Substitutions in a minibinder against an NFACT domain protein

The target is an NFACT RNA binding domain-containing protein from Bacillota.

Target sequence: MANFQKKLRKKQYWFHVKDIPGSHVILQTTEPTDAEIQEAAEIAAYYSKAQSSAHVQVDYVEVKRVKKPNGAKPGFVIYTGQNSIEVTPQPNKIDQMKL

Starting binder: GPEEERERLLAEARRVLSLIFDEEDLRSLEIPAIIPLGDGRMLIIASPAESPDPEAQAWYERNFGQELTEEQARRLFQ

In silico complex, binder last:
């Protein structure tokens, strides 16, 4: 019975710092845990212009609610229905997690 | 081996990014990191490539993502 849960189609969640230039961070998950949300948001804050700030607002939402409008410049997206979390970048932790 | 696994992860990351981005965007994005979660899932970091052209970089910094109201979203995300 545990294998049925592994057959569920994966969903993706998008994370990005609010109103500040940064990277798009995608977490593959059916439902993110609070710990996964915290970690992904810390990573988004680290890979952003807010990297040195102590209180970084990060938006997150299912990828299906994110799109690039037709004709928009590369990298620009619009999104809606997001959640927000405040985090502090954790550079030492993130450097240990990279491939 | 490890190189084959890295290439597999990068290919999957590009497929996931294509849910948002078209081919033009994917050519302009870098993937500085992929963090495996230990159960076949991953966390993908995709960044616009830095440009030696200061005007292009400044344009990106002025024009990244836009939060919508619910009304705007209903009209655009049907």
């Amino acid at each position: 019975m545990a294998n049925f849960q592994k057959k569920l189609r994966k969903k993706q969640y998008w994370f990005h710092v609010k109103d500040i230039p940064g990277s798009h961070v995608i977490l593959q998950t059916t439902e993110p845990t609070d710990a996964e949300i915290q970690e992904a948001a810390e990573i988004a804050a680290y890979y952003s212009k807010a990297q040195s700030s102590a209180h970084v607002q990060v938006d997150y939402v299912e990828v299906k609610r994110v799109k690039k409008p037709n004709g928009a410049k590369p990298g620009f997206v619009i999104y809606t229905g997001q959640n927000s979390i405040e985090v502090t970048p954790q550079p030492n932790k993130i450097d240990q997690m990279k491939l | 081996g490890p190189e084959e696994e890295r290439e597999r992860l990068l290919a999957e990351a590009r497929r996931v990014l294509s849910l948002i981005f078209d081919e033009e965007d994917l050519r302009s994005l870098e993937i500085p990191a992929i963090i495996p979660l230990g159960d076949g899932r991953m966390l993908i970091i995709a960044s616009p490539a830095e440009s030696p052209d200061p005007e292009a970089q400044a344009w990106y910094e002025r024009n990244f993502g836009q939060e919508l109201t619910e009304e705007q979203a209903r009209r655009l995300f049907q």

All structures and effects here are computed predictions, and none was measured in a laboratory.

1. How does p.Leu17His, in the binder's first helix, compare with the starting design, the first incumbent (best design so far)?

Prediction: Computed binding goes down. Histidine sits closer to target Ile26 than leucine did, but binder Arg41 and Met42 lose hydrogen bonds to target Gln28. A polar ring may suit this hydrophobic neighbour poorly. The incumbent stays.

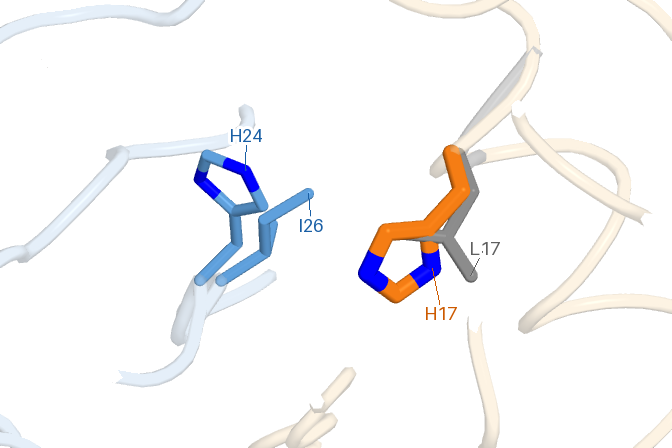
The p.Leu17His site near target His24 and Ile26, with the old side chain gray, the new one orange and target residues blue. Only one of the repeated predictions is pictured each time, with dashes for its possible hydrogen bonds; only those that persist from model to model count as bonds in the text.

2. What does p.Leu68Phe do in the loop before the binder's last helix?

Prediction: It is predicted to be harmless, but is not adopted. The ring keeps leucine's contact with target Ile78 and adds Phe76, while the backbone hydrogen bond to target Tyr79 is lost, perhaps cancelling any gain.

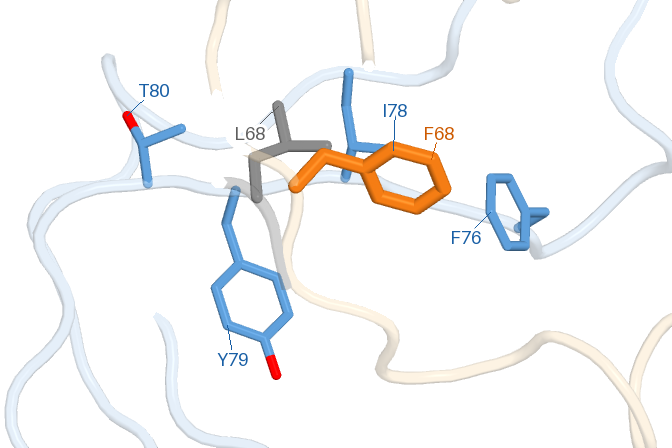
The p.Leu68Phe site with target Phe76, Ile78, Tyr79 and Thr80.

3. What follows from combining p.Ile20Gln (first helix), p.Asp25Gly (second helix) and p.Ala46Val (second strand)?

Prediction: The variant is a far poorer predicted binder and is discarded. Isoleucine touched target Val63 and Val66, whereas polar glutamine reaches only Val63. Glycine gives up the salt bridge to target Lys68, and valine preserves the backbone bond to target His24. The first two changes are plausible causes, but neither is isolated.

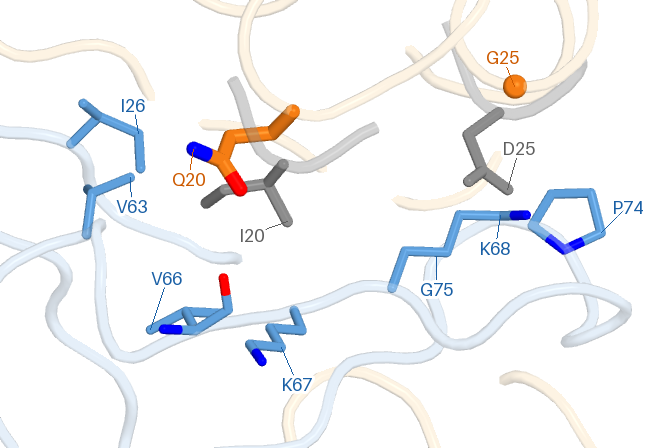
The p.Ile20Gln and p.Asp25Gly sites with target Val63, Val66 and Lys68.

4. How does the binder respond to p.Glu61Asp (third helix), p.Phe64Ala (the following loop) and p.Glu70Gln (last helix)?

Prediction: Computed binding holds level, so the incumbent remains. Salt bridges to target Lys49 and Arg65 disappear, and alanine only grazes the loop around target Pro21 where phenylalanine rested. These contacts seem dispensable in this design.

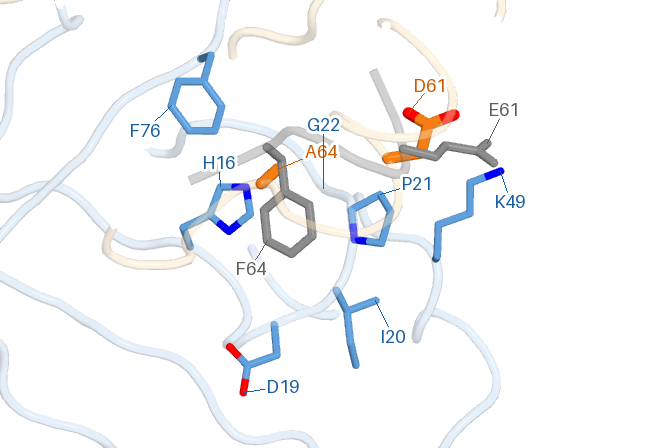
The p.Phe64Ala and p.Glu61Asp sites with target Asp19, Ile20, Pro21 and Lys49.

5. What is the effect of p.Glu67Asn, in the loop after the third helix?

Prediction: The predicted effect is positive, and this variant becomes the incumbent. Glutamate formed a salt bridge with target Lys18 but lay near the like charge of target Asp59. The loop now sits differently: asparagine nestles among target Trp14, His16, Val77 and Tyr79, hydrogen bonding to His16 and the Val77 backbone. Binder Leu68 also gains a backbone bond to Val77. A short, neutral amide probably suits this largely aromatic site.

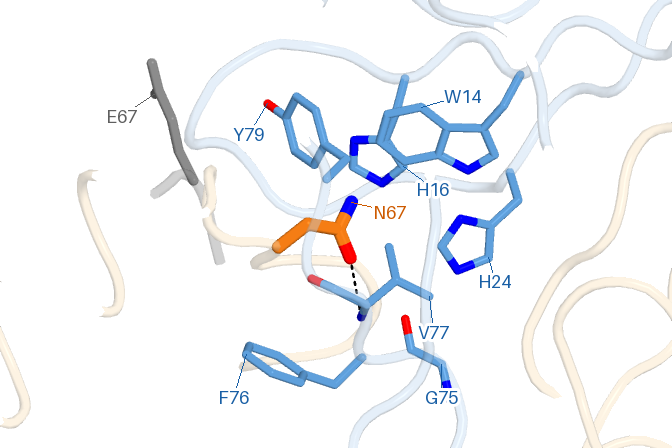
The p.Glu67Asn site with target Trp14, His16, Val77 and Tyr79, the old binder laid onto the new pose.

6. What happens with p.Ser28Asp (second helix), p.Leu43Ile (second strand) and p.Arg62Glu (third helix) together?

Prediction: Computed binding goes up, and all three are carried forward. Glutamate forms a salt bridge with target Lys49, which arginine's positive charge could not. The new isoleucine keeps hydrophobic contact with target Leu27 and Ala40 and adds the target's own Ile43. Aspartate draws away from target Pro74. Charge pairing and a snugger fit may both contribute, but the credit cannot be divided.

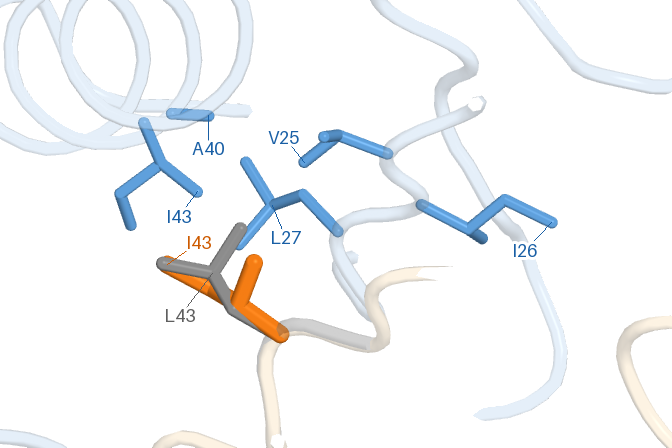
The p.Leu43Ile site with target Leu27, Ala40 and Ile43.

7. How do p.Glu12Gln (first helix), p.Ile44Trp and p.Ala46His (both second strand) fare?

Prediction: The set is predicted to be harmful and is dropped. Glutamine loses glutamate's hydrogen bond to target Gln28. The two rings keep their backbone bonds and add contact with target Ile26 and His24, respectively, so touching more of the target is evidently not enough. No single substitution can be blamed.

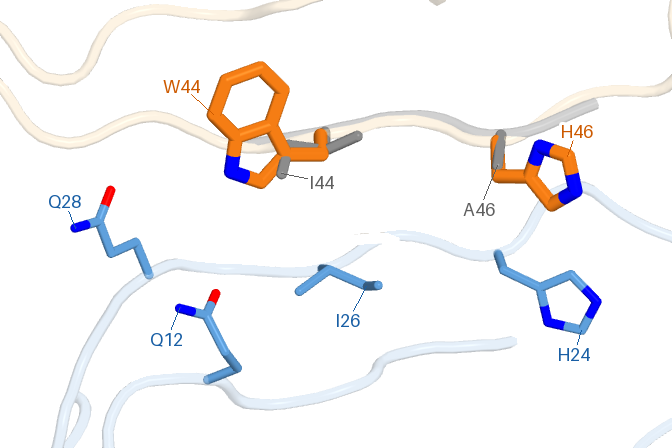
The p.Ile44Trp and p.Ala46His sites with target Gln12, His24, Ile26 and Gln28.

8. What comes of p.Ala33Leu (first strand), p.Asn63Met (third helix) and p.Gly65Tyr (the following loop)?

Prediction: The predicted effect is strongly negative, and the incumbent stands. Leucine adds contact with target Tyr47, and methionine with target Lys73. Tyrosine meets target Pro21 but loses glycine's backbone bond to target His16, while binder Ile34 detaches from target Leu99. The added bulk may displace the loop, the strand or both.

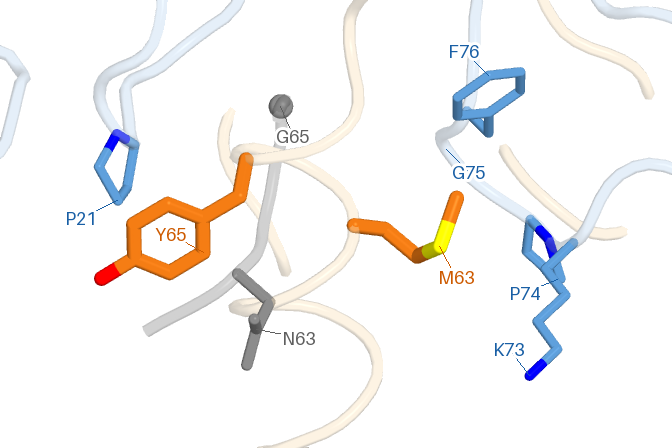
The p.Gly65Tyr and p.Asn63Met sites with target Pro21 and Lys73, the old binder laid onto the new pose.

9. What does p.Ser47Leu do at the end of the second strand?

Prediction: This is a poorer predicted binder and is not kept. Serine hydrogen bonds to target Ser23, whereas leucine merely leans against it. With no other contact changing, the small polar partner appears to matter.

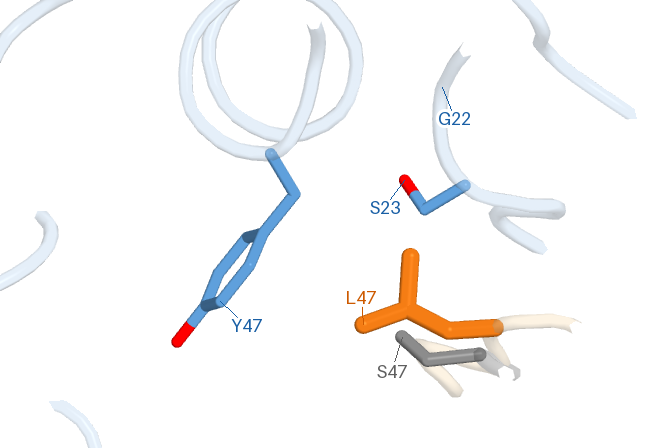
The p.Ser47Leu site with target Gly22, Ser23 and Tyr47.

10. What results from p.Glu12Asp and p.Leu19His in the first helix, plus p.Asn67Gln in the loop after the third?

Prediction: Computed binding falls, leaving the incumbent in place. The shorter aspartate no longer bonds to target Gln28, and histidine trades leucine's hydrophobic partner, target Val63, for Gln12. Glutamine stays in asparagine's site but bonds to the target's Gly75 backbone instead of His16. Any of these could be responsible.

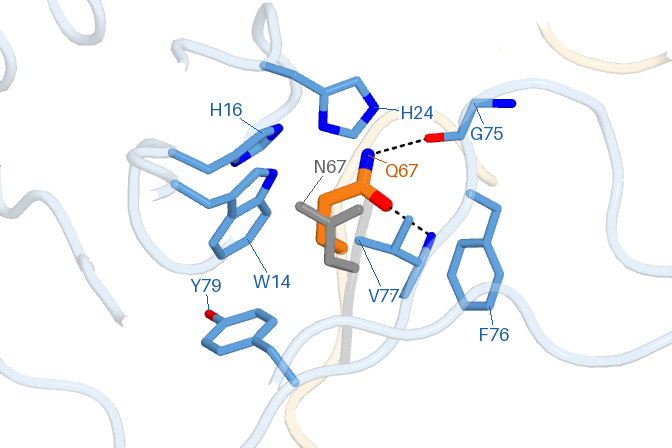
The p.Asn67Gln site with target Trp14, His16, Gly75, Val77 and Tyr79.

11. How does p.Ile45Val affect the second strand?

Prediction: The predicted effect is neutral, and isoleucine is retained. Valine still meets target Tyr47 and exchanges target Ile43 for Val25. Either branched hydrophobic side chain seems to serve.

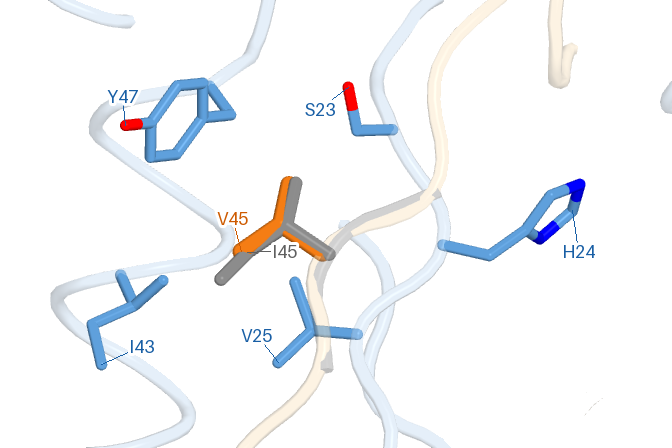
The p.Ile45Val site with target Val25, Ile43 and Tyr47.

12. What does p.Leu68Phe do in the present incumbent, with Asn67 beside it?

Prediction: Here it is predicted to be harmful, so leucine stays. Phenylalanine keeps the same contacts with target Phe76, Val77 and Tyr79, but binder Phe64 and Gly65 lose backbone bonds to target Gly22 and His16. The repositioned loop may have less room for a ring that was tolerated in variant 2.

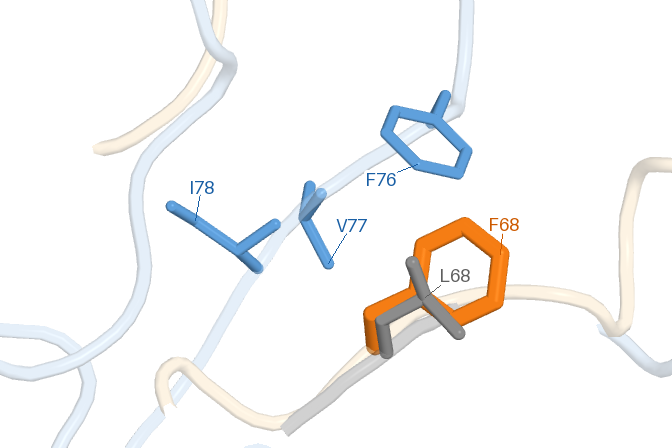
The p.Leu68Phe site with target Phe76, Val77 and Ile78.

13. What is the outcome of p.Glu70Met in the last helix?

Prediction: Computed binding is about the same, and the incumbent stays. Methionine loses contact with target Thr80 but keeps Ile78 and the backbone bond to Tyr79. As variant 4 also suggests, the charge seems unnecessary.

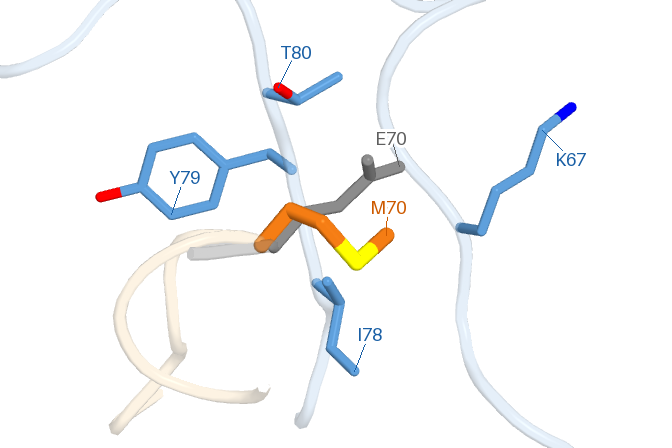
The p.Glu70Met site with target Ile78, Tyr79 and Thr80.

14. How does p.Met42Lys fare at the start of the second strand?

Prediction: It is predicted to be harmless, though not carried forward. Lysine loses methionine's side-chain contact with target Gln28, but the hydrogen bonds from its backbone persist and probably matter more.

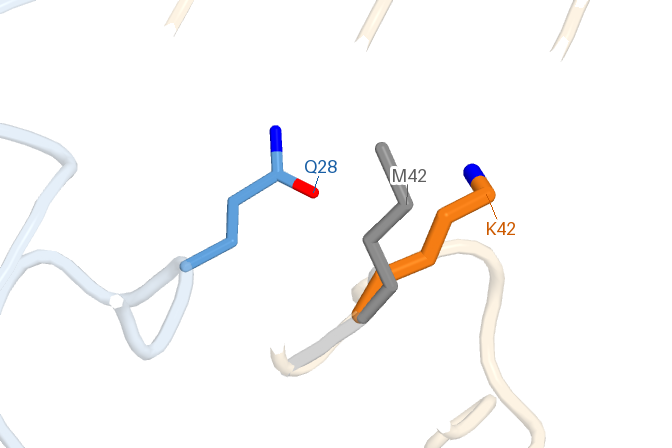
The p.Met42Lys site with target Gln28.

15. What about p.Ala46Leu, further along that strand?

Prediction: The predicted effect is neutral, and alanine remains. Leucine keeps the backbone bond to target His24 and also rests against that residue. Size alone at this position therefore seems an unlikely explanation for variants 3 and 7.

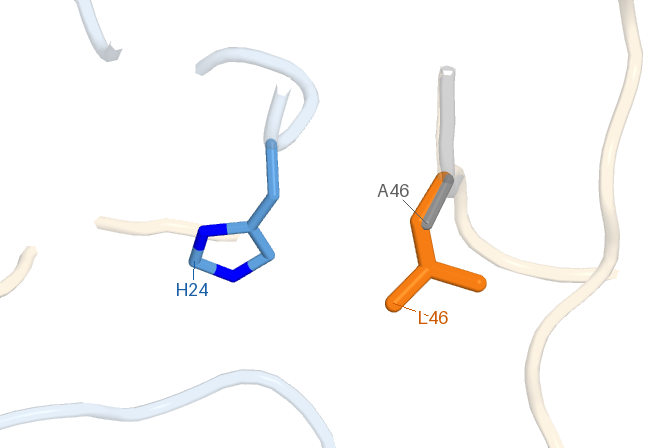
The p.Ala46Leu site with target His24.

16. What do p.Ile44Leu (second strand), p.Glu62Gln (third helix) and p.Gly65Ser (the following loop) do together?

Prediction: They give a poorer predicted binder and are discarded. Leucine adds contact with target Ile26, but neutral glutamine forfeits the salt bridge to target Lys49. Serine keeps the backbone bond to target His16 and presses against Pro21 and Gly22, while binder Phe64 loses its bond to Gly22. Lost charge or loop crowding could each explain the decline.

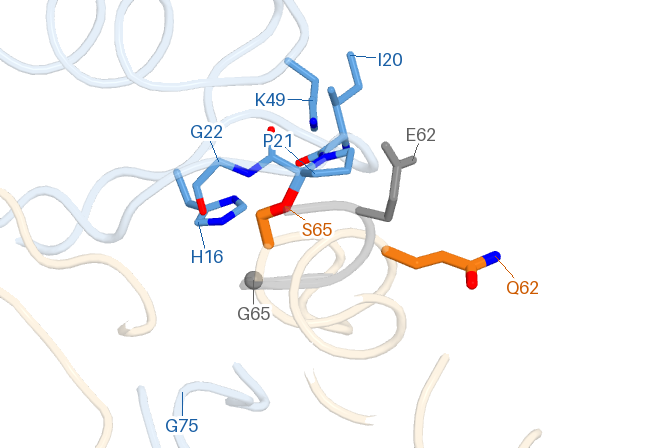
The p.Gly65Ser and p.Glu62Gln sites with target His16, Pro21, Gly22 and Lys49.

17. What is the effect of p.Pro36Leu in the first strand?

Prediction: Computed binding is essentially unchanged, so proline stays. Leucine touches target Met97 instead of Leu99, and binder Ile34 loses its backbone bond to Leu99. The target's tail seems to accept more than one arrangement.

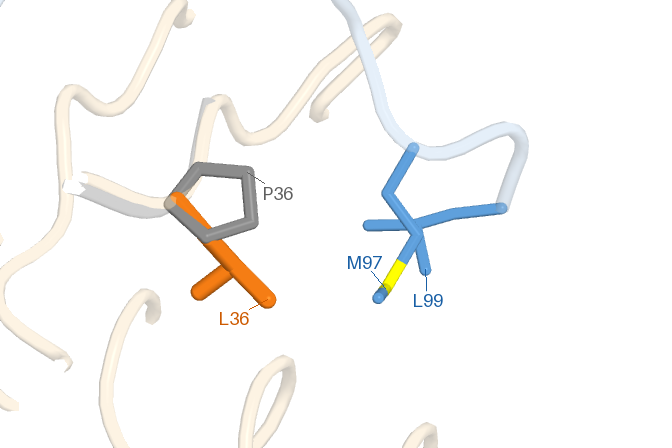
The p.Pro36Leu site with target Met97 and Leu99.

18. How does p.Leu17Phe perform in the first helix?

Prediction: It is predicted to be harmless and is not adopted. Phenylalanine reaches target His24 and Ile26, where leucine only brushed Ile26. Compared with variant 1, made in an earlier design, this suggests that histidine's polarity was more troublesome than its size.

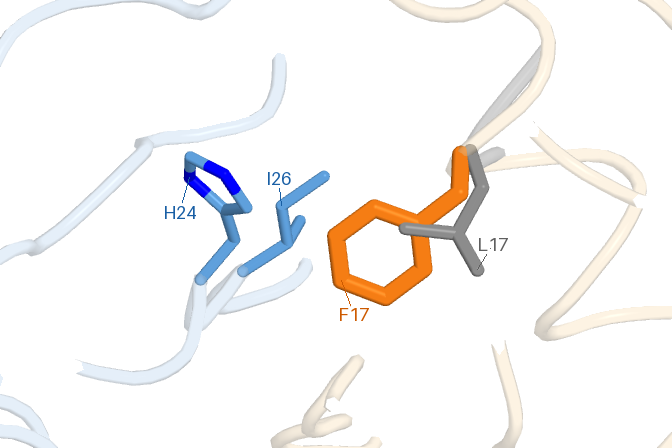
The p.Leu17Phe site with target His24 and Ile26.

19. What happens with p.Phe21Val, in the loop after the first helix?

Prediction: The predicted effect is negative, and the incumbent holds. Phenylalanine spans target His24, Lys68 and Val77, while valine makes no lasting target contact. Being hydrophobic is apparently insufficient without the reach.

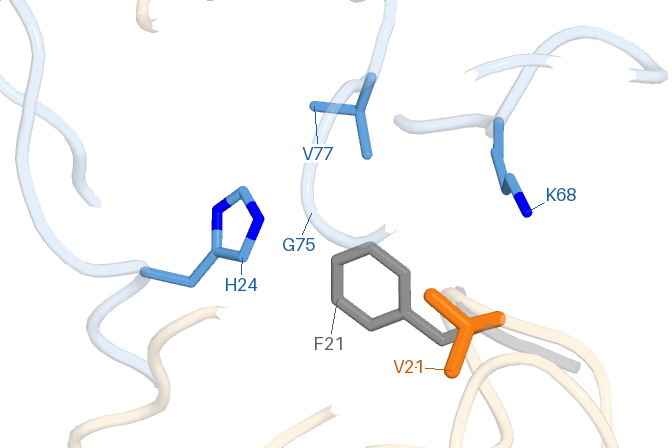
The p.Phe21Val site with target His24, Lys68 and Val77.

The best design is variant 6, carrying p.Ser28Asp, p.Leu43Ile, p.Arg62Glu and p.Glu67Asn. It is a far better predicted binder than the start, with a confidently modelled interface.

Final binder: GPEEERERLLAEARRVLSLIFDEEDLRDLEIPAIIPLGDGRMIIIASPAESPDPEAQAWYEENFGQNLTEEQARRLFQ

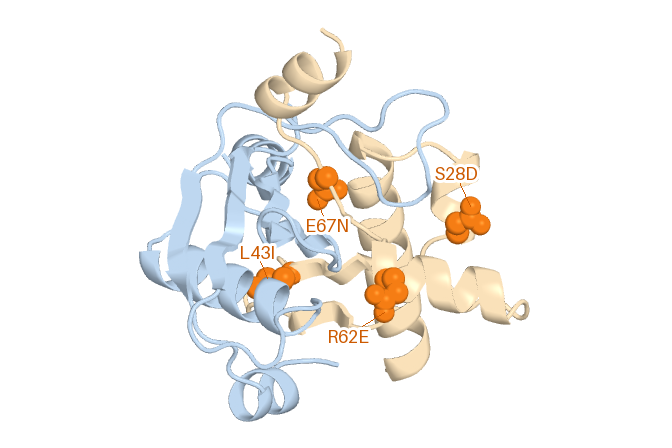
The final complex, with the target pale blue, the binder pale orange and side chains that differ from the start as orange spheres.

The predictions favor a binder whose residues 42 to 46 pair through their backbone with target His24, Ile26 and Gln28. On that strand, they favor branched hydrophobic side chains at 43 and 45 and a small hydrogen-bonding serine at 47 for target Ser23. A large ring at binder 21 should reach target His24, Lys68 and Val77. The best-supported gain is asparagine at binder 67, beside target Trp14 and His16, with Leu68 pairing along target Val77 and Tyr79.

Less certainly, because the evidence comes from combined substitutions, the predictions favor acidic residues at binder 25 and 62 for target Lys68 and Lys49, hydrophobic residues at 19 and 20 for target Val63, and glycine at 65. Binder positions 36, 42, 46 and 70 each tolerate a substitution. The changes to avoid are histidine at 17, a small side chain at 21, leucine at 47, and phenylalanine at 68 once Asn67 is in place.